Designing a minibinder for a bacterial archease domain-containing protein

Target sequence: MANKSYEILDHPSDVRVRVFGDTKEELFSNAMRGMNEVLKSVSLKKAVNQRVVVNSFDLNALLVDFLSEVLYLSQVNKEIYTDIKFNKFSDKELEGELIGNTIESFAEDIKAVTYHDLKIEKKDGLYEATILFDI

Starting binder sequence: QLTEEDLKKIIEEIKKKYAKIGDNKLAYFFYYRAENLFGQYKAQLKKHGKKESEEEREAIIKRILSKLEKLDELFKKAQQ

Modelled complex:
């Protein structure tokens, strides 16, 4: 249970994804991977990299802003990112290199990453957050 | 001098602009992203309580407007 990277929690009009991480960076990486599972893409296996830079008011906003930027890049470039190499990470700022592949299509689409009720918590040394995606 | 009312007006105008693109998922992304940024403004006001200075409120508004400006740049790029 404590070793899960993420889990998808279904909802009538949207999808909730609960994510975990031993560090804040790991939580963010697993949130991105959880978002990818909602998209359910068909990979073309052509490797791609994208730089991401995000500035926010606090860690909760940073997670939403990060996922929103990744979602934007995925939709515009038709790419999916499975890993990120962070060059800078604080509660209010991150920079990194997204690592992924081109895709043929998305089997499911995400309209929005929502800020509603998002709260990053740390319990027994494990970070946890539940993210709501509007589909 | 920028006020909360000015911010609300700007956000609603931007949301209307994004809603007019049509029914594709990318248009919805811009609309909802603008709404999320207003949510961040409200959350920051809540954290400061009732004794925030006018300077603190204006700084929060300016930062949100900077993010909206960047969002609009992405919007223009996506229309090409």
């Amino acid at each position: 249970m404590a070793n899960k990277s993420y889990e998808i929690l279904d909802h009538p009009s949207d999808v909730r994804v609960r994510v975990f991480g031993d560090t804040k960076e790991e939580l963010f990486s697993n949130a991105m991977r959880g978002m990818n599972e909602v998209l359910k893409s068909v990979s073309l296996k052509k490797a791609v990299n994208q730089r991401v830079v995000v500035n926010s008011f606090d860690l909760n906003a940073l997670l939403v802003d990060f996922l929103s930027e990744v979602l934007y890049l995925s939709q515009v470039n038709k790419e999916i990112y499975t890993d990120i190499k962070f060059n800078k990470f604080s509660d209010k700022e991150l920079e990194g290199e997204l690592i992924g592949n081109t895709i043929e299509s998305f089997a499911e689409d995400i309209k929005a990453v929502t800020y509603h009720d998002l709260k990053i918590e740390k319990k027994d040394g494990l970070y946890e957050a539940t993210i709501l995606f509007d589909i | 001098q920028l006020t909360e009312e000015d911010l609300k007006k700007i956000i609603e105008e931007i949301k209307k602009k994004y809603a007019k693109i049509g029914d594709n998922k990318l248009a919805y992304f811009f609309y909802y992203r603008a709404e999320n940024l207003f949510g961040q403004y409200k959350a920051q006001l809540k954290k400061h309580g009732k004794k925030e200075s006018e300077e603190e409120r204006e700084a929060i508004i300016k930062r949100i407007l900077s993010k909206l400006e960047k969002l609009d740049e992405l919007f223009k790029k996506a229309q090409q």

All structures and binding outcomes here are predictions from modeled complexes, not measurements.

1. Problem: Tyr28, on the binder's second helix, packs against the target's Lys111. What happens with phenylalanine in place of Tyr28? Solution: Predicted binding is essentially unchanged, and the starting design remains the current lead. Phe28 keeps the same contact, suggesting that the ring does the packing and the hydroxyl adds little in this design.

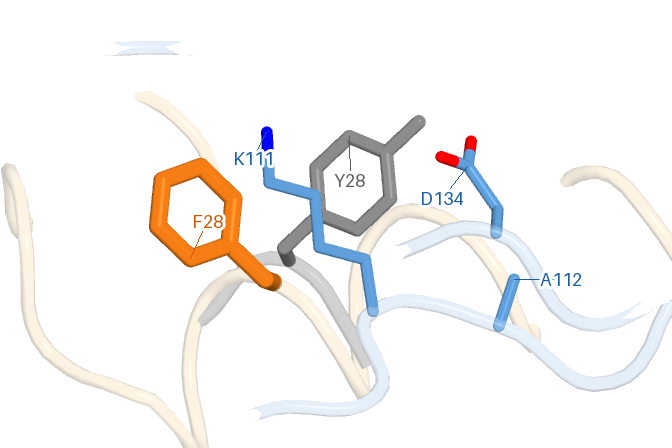
Phenylalanine in place of Tyr28 near the target's Lys111, Ala112 and Asp134, with the old side chain gray, the new one orange and target residues blue. Only one of the repeated predictions is pictured each time, with dashes for its possible hydrogen bonds; the description keeps to bonds found in a majority of the models.

2. Problem: Lys67, on the binder's third helix, hydrogen-bonds to the backbone of the target's Asn55 and forms a salt bridge with its Asp65. How does serine in place of Lys67 fare? Solution: The change is predicted to diminish binding greatly and is dropped. Ser67 makes no steady target contact, probably lacking both reach and charge. The binder's Arg33 also leaves the target's Asp65 to pair with its Glu69.

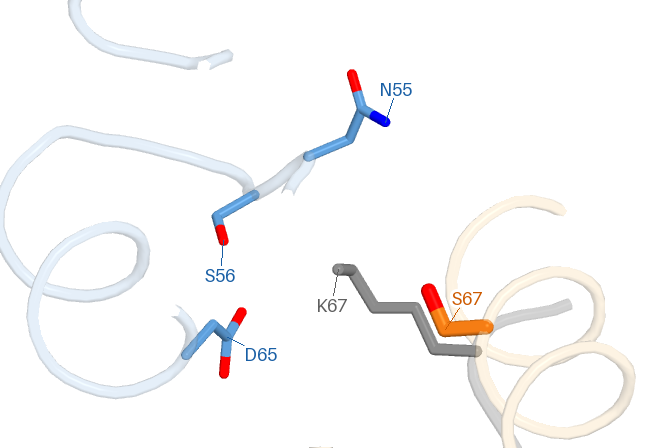
Serine in place of Lys67, with the target's Asn55, Ser56 and Asp65.

3. Problem: A mutant has phenylalanine in place of Leu26, proline in place of Ile64, methionine in place of Lys67 and alanine in place of Leu74. The old residues touch, respectively, the target's Val76, Phe57, Asn55 with Asp65, and Tyr72. What follows? Solution: Predicted binding is sharply reduced, so the current lead stays. No reliable complex emerges. Proline may disrupt the third helix, and methionine cannot form a salt bridge, but neither effect is isolated.

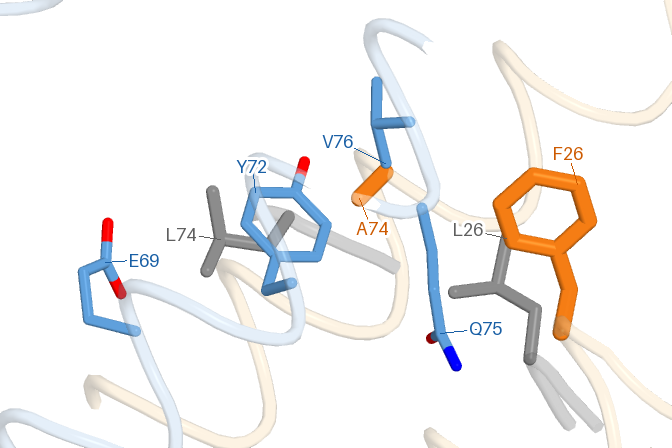
Phenylalanine in place of Leu26 and alanine in place of Leu74, with the target's Glu69, Tyr72, Gln75 and Val76.

4. Problem: The binder's Phe29 packs on the target's Ser68 and Tyr72, and Tyr32 on its Ala112. Gln44 and Arg63 both touch the target's Phe57, and hydrogen-bond to its Asp58 and Ser56 backbone, respectively. What comes of isoleucine in place of Phe29, histidine in place of Tyr32, valine in place of Gln44 and asparagine in place of Arg63? Solution: By the model, this mutant is far less likely to bind, and it is discarded. Its position on the target is uncertain. Four smaller side chains may together give up too much contact.

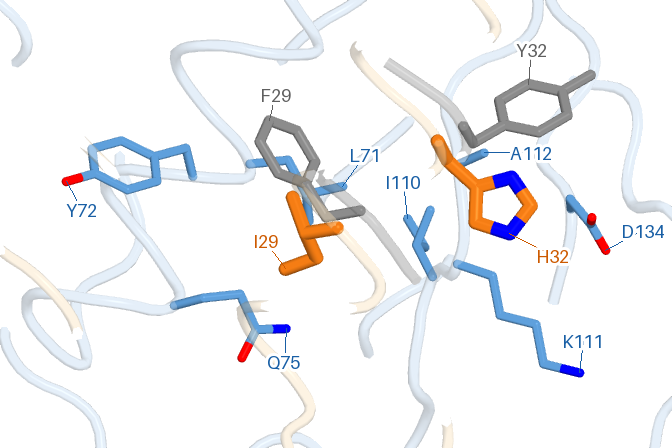
Isoleucine in place of Phe29 and histidine in place of Tyr32, with target residues including Tyr72, Lys111 and Ala112.

5. Problem: What about phenylalanine in place of Tyr32, the binder residue resting on the target's Ala112? Solution: Expected affinity is about the same, and the current lead is kept. Phe32 still packs on that small nonpolar strand residue, so the hydroxyl appears dispensable.

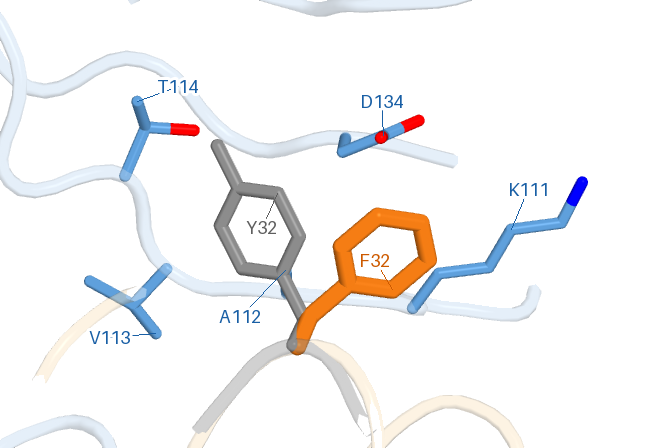
Phenylalanine in place of Tyr32, with the target's Lys111 through Thr114 and Asp134.

6. Problem: Leu26, early in the binder's second helix, packs on the target's Val76. What does alanine in place of Leu26 do? Solution: It is expected to reduce affinity severely and is not kept. The model finds no convincing placement for the binder. Leucine's bulk may support the interface or the binder's own fold; a single contact does not readily explain so large an effect.

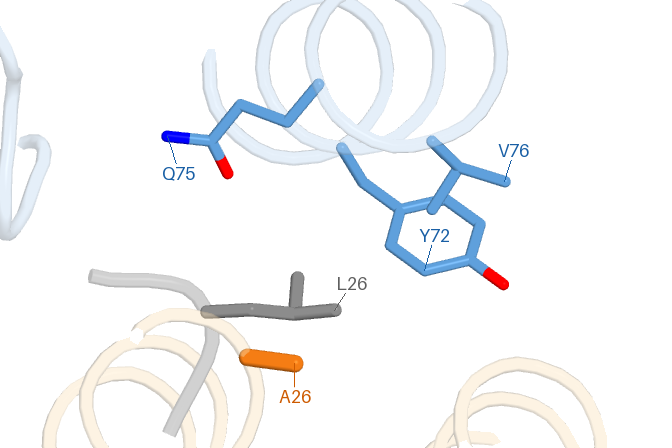
Alanine in place of Leu26, with the target's Tyr72, Gln75 and Val76.

7. Problem: The binder's Lys25 and Lys67 form salt bridges with the target's Asp109 and Asp65, while Phe29 and Leu74 pack on its Tyr72. What results from phenylalanine in place of Lys25, tyrosine in place of Phe29, histidine in place of Lys67 and asparagine in place of Leu74? Solution: Predicted binding is reduced, and the current lead stands. Phe25 packs on the target's Leu71, Gln75 and Ile110. Tyr29 and Asn74 add hydrogen bonds to the target's Ser68 and Tyr72, and His67 keeps the bond to its Asn55. However, both salt bridges disappear, as does the binder's Leu26 contact with Val76. These losses may outweigh the gains.

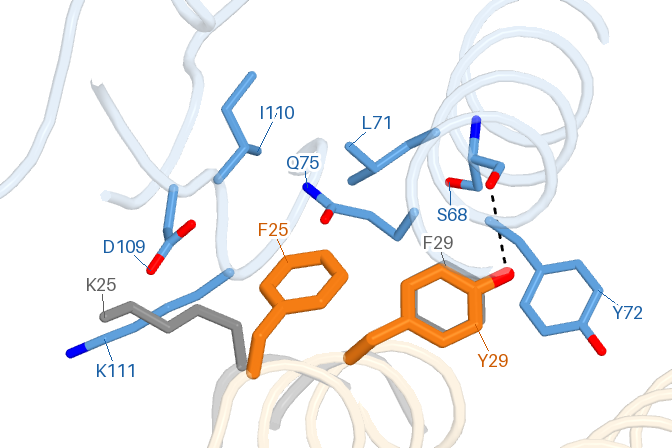
Tyrosine in place of Phe29 and phenylalanine in place of Lys25, with target residues including Ser68, Tyr72 and Asp109.

8. Problem: Ile64, on the binder's third helix, packs on Phe57 in a target loop. How does tryptophan in place of Ile64 compare? Solution: The mutant is less likely to bind, by the model, and is set aside. Trp64 only grazes Phe57, suggesting that its broad ring cannot settle where the compact isoleucine fits.

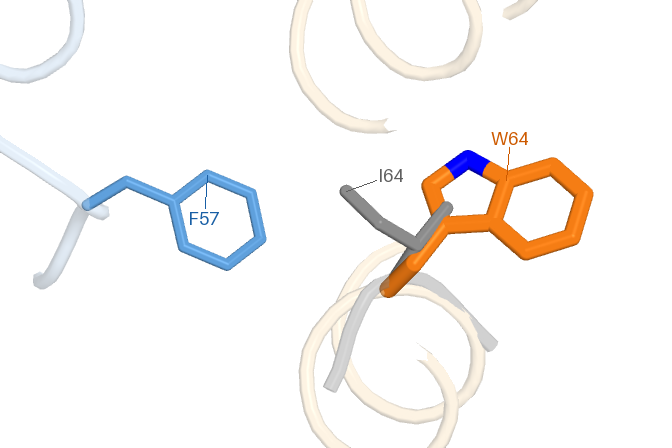
Tryptophan in place of Ile64, with the target's Phe57.

9. Problem: One helical turn away, the binder's Ile60 also touches the target's Phe57. What happens with phenylalanine in place of Ile60? Solution: Predicted binding is greatly reduced, so isoleucine stays. No dependable arrangement of the two proteins is found. A rigid ring here may crowd the target loop or neighboring binder residues.

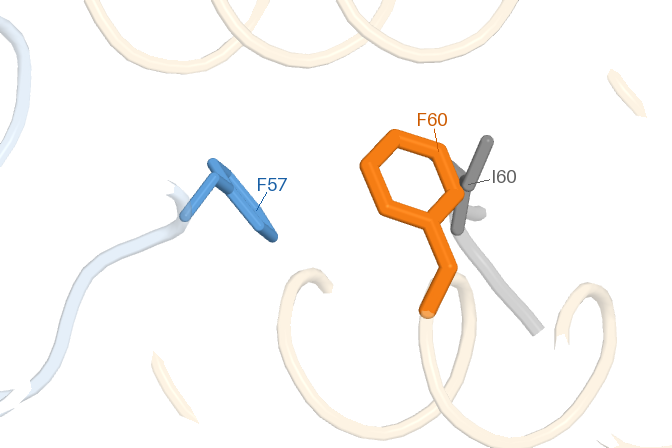
Phenylalanine in place of Ile60, with the target's Phe57.

10. Problem: The binder's Lys25 and Arg33 pair with the target's Asp109 and Asp65, and Phe29 and Leu74 lie against its Tyr72. What is the effect of glutamine in place of Lys25, leucine in place of Phe29, histidine in place of Arg33 and glycine in place of Leu74? Solution: The set is predicted to diminish binding markedly and is rejected. The model cannot place this mutant with confidence. Losing two positive charges while thinning the packing around Tyr72 is a plausible combined cause.

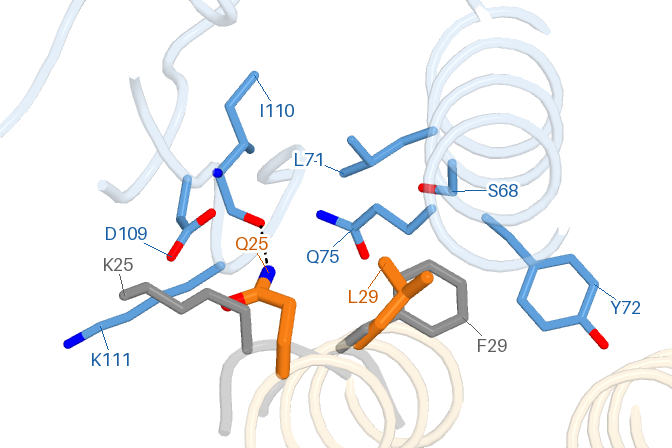
Leucine in place of Phe29 and glutamine in place of Lys25, with target residues including Ser68, Tyr72 and Asp109.

11. Problem: Along the binder's second helix, Leu26 touches the target's Val76, Phe29 and Phe30 its Tyr72, and Arg33 its Asp65 and Ser68. What follows from proline in place of Leu26, leucine in place of Phe29, lysine in place of Phe30 and asparagine in place of Arg33? Solution: Expected affinity falls steeply, and the current lead holds. There is no trustworthy complex to inspect. Proline may distort the helix while the other changes remove two rings and a salt bridge, though their shares cannot be separated.

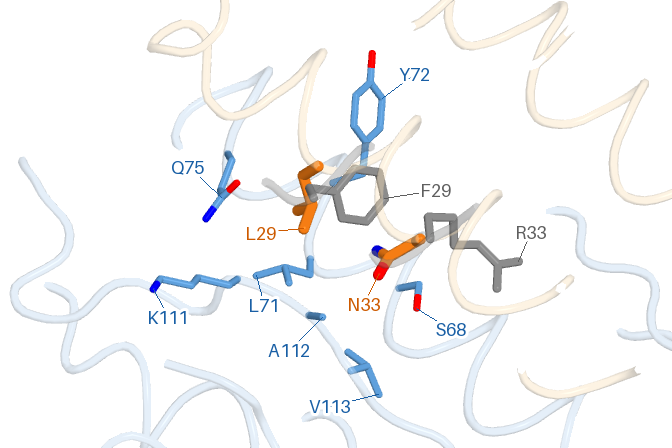
Leucine in place of Phe29 and asparagine in place of Arg33, with target residues including Ser68, Tyr72 and Val113.

12. Problem: The binder's Arg63 packs on the target's Ser56 and Phe57 and hydrogen-bonds to the Ser56 backbone. What does phenylalanine in place of Arg63 bring? Solution: Predicted binding is improved, and this mutant becomes the current lead. Phe63 gives up the hydrogen bond but packs on the target's Asn55 as well as Ser56 and Phe57. A flat ring probably covers this stretch better than a flexible, charged chain.

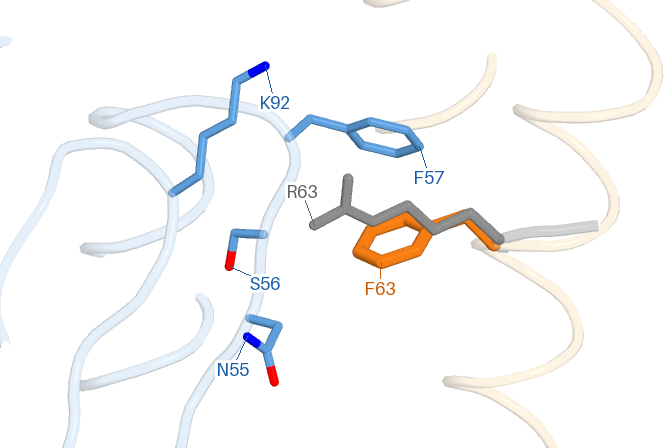
Phenylalanine in place of Arg63, with the target's Asn55, Ser56, Phe57 and Lys92.

13. Problem: In the current lead, Tyr28 touches the target's Lys111, Gln44 its Phe57 and Asp58, Ile60 its Phe57, and Lys67 its Asn55 and Asp65. How do phenylalanine in place of Tyr28, alanine in place of Gln44, arginine in place of Ile60 and arginine in place of Lys67 fare together? Solution: The model makes this mutant much less likely to bind, and it is dropped. No clear binding position emerges. Phe28 alone is neutral in mutant 1, so suspicion falls on the other three changes, all near the target's Phe57 loop.

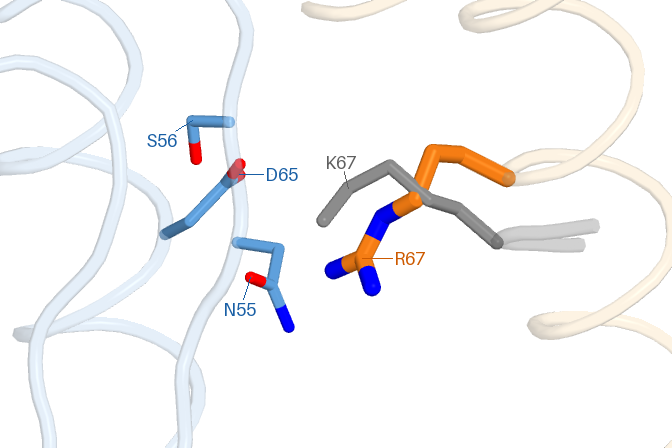
Arginine in place of Lys67, with the target's Asn55, Ser56 and Asp65.

14. Problem: The binder's Gln40 and Ala43 pack on the target's Tyr115, Phe63 covers its Asn55 through Phe57, and both Gln40 and Lys67 bond to its Asp65. What comes of histidine in place of Gln40, asparagine in place of Ala43, tyrosine in place of Phe63 and tyrosine in place of Lys67? Solution: Predicted binding is strongly reduced, and the current lead is retained. Tyr63 adds hydrogen bonds to the target's Asn55 and Ser56 backbone. But His40 loses the bond to Asp65, Tyr67 offers that residue only an uncharged hydrogen bond, and Asn43 has no steady contact. The binder's Lys47 also loses its salt bridge with the target's Asp58. Poorer pairing with both aspartates may explain the decline.

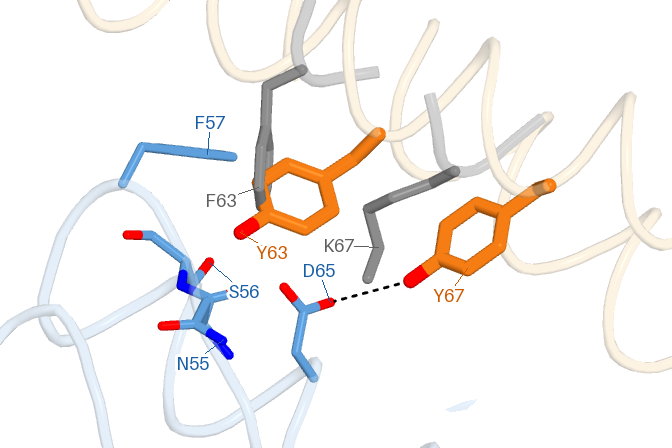
Tyrosine in place of both Phe63 and Lys67, with the target's Asn55, Ser56, Phe57 and Asp65, the old binder laid onto the new pose.

15. Problem: The binder's Ala19 (first helix) and Leu37 (second helix) make no steady target contact, while Tyr32 touches the target's Lys111 and Ala112, and Ile60 its Phe57. What happens with leucine in place of Ala19, lysine in place of Tyr32, phenylalanine in place of Leu37 and lysine in place of Ile60? Solution: The combination is expected to enhance affinity, and all four changes enter the current lead. Phe37 reaches the target's Asp65, while Leu19 stays off the interface. Lys32 and Lys60 still pack on Ala112 and Phe57, presumably through their flexible carbon chains. The binder's Tyr28 and Asn36 gain hydrogen bonds to the target's Asp134 and Tyr115 backbone, and Arg33 switches from the target's Asp65 to its Glu69. Added packing and positive charge may suit this acidic surface, but no single change can be credited.

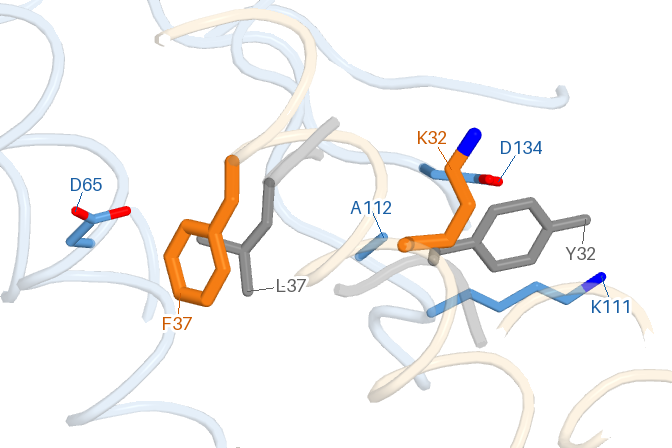
Lysine in place of Tyr32 and phenylalanine in place of Leu37, with the target's Asp65, Lys111, Ala112 and Asp134.

16. Problem: The binder's Tyr28 now contacts the target's Lys111 and Asp134, Phe30 its Tyr72, Lys32 its Ala112, and Phe37 its Asp65. What results from glutamine in place of Tyr28, glutamate in place of Phe30, glutamate in place of Lys32 and asparagine in place of Phe37? Solution: These changes are predicted to diminish binding drastically and are not kept. The model settles on no credible complex. Three rings are lost, and the target's acidic residues may repel the new glutamates.

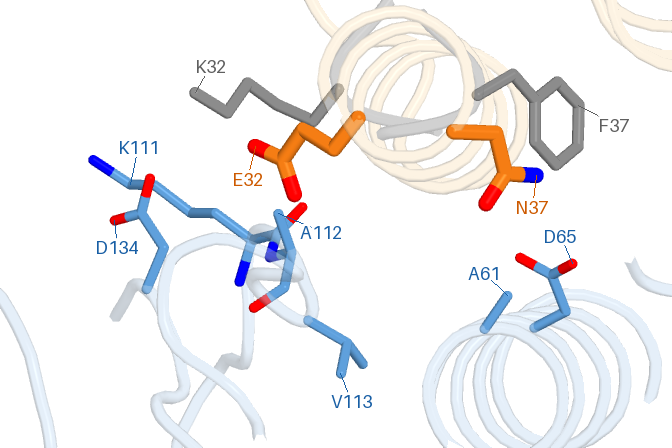
Glutamate in place of Lys32 and asparagine in place of Phe37, with target residues including Asp65, Ala112 and Asp134, the mutant laid onto the earlier design's pose.

The best design overall is mutant 15, which carries Leu19, Lys32, Phe37, Lys60 and Phe63. Its interface is modeled with confidence, and its predicted binding is greatly improved over the start.

Final binder sequence: QLTEEDLKKIIEEIKKKYLKIGDNKLAYFFYKRAENFFGQYKAQLKKHGKKESEEEREAKIKFILSKLEKLDELFKKAQQ

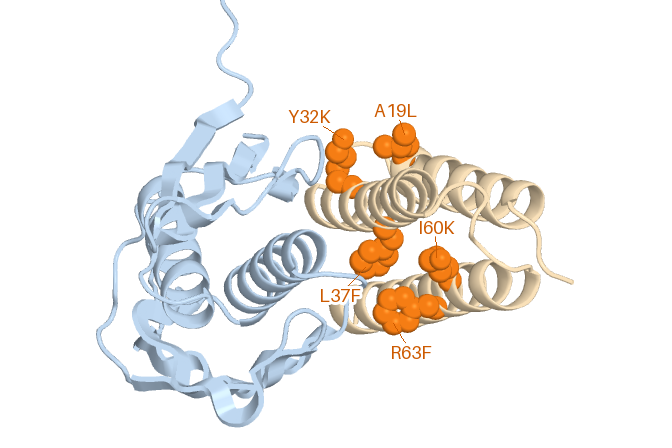
The whole final complex, with the target pale blue, the binder pale orange and side chains that differ from the start as orange spheres.

The predictions favor a binder whose second and third helices cover two aromatic landmarks. Around the target's Phe57, they favor phenylalanine at binder position 63, compact isoleucine at 64, and isoleucine or lysine at 60. The target's Tyr72 is met by nonpolar Phe29, Phe30, Leu74 and Ala78, with Leu26 worth keeping nearby.

The target's acidic residues call for positive partners: Lys67 for Asp65, Lys47 for Asp58, Lys25 for Asp109 and Arg33 for Glu69, although only Lys67 is tested alone. Hydrogen bonds from the binder's Tyr28, Asn36, Gln40 and Gln44 and packing by Phe37 and Ala43 round out the interface, while position 32 accepts a ring or lysine.

The predictions argue against shortening Lys67 or Leu26 and against phenylalanine at 60 or tryptophan at 64. Less directly, from combined changes, they discourage helix prolines, added negative charge, and trading salt bridges for neutral hydrogen bonds.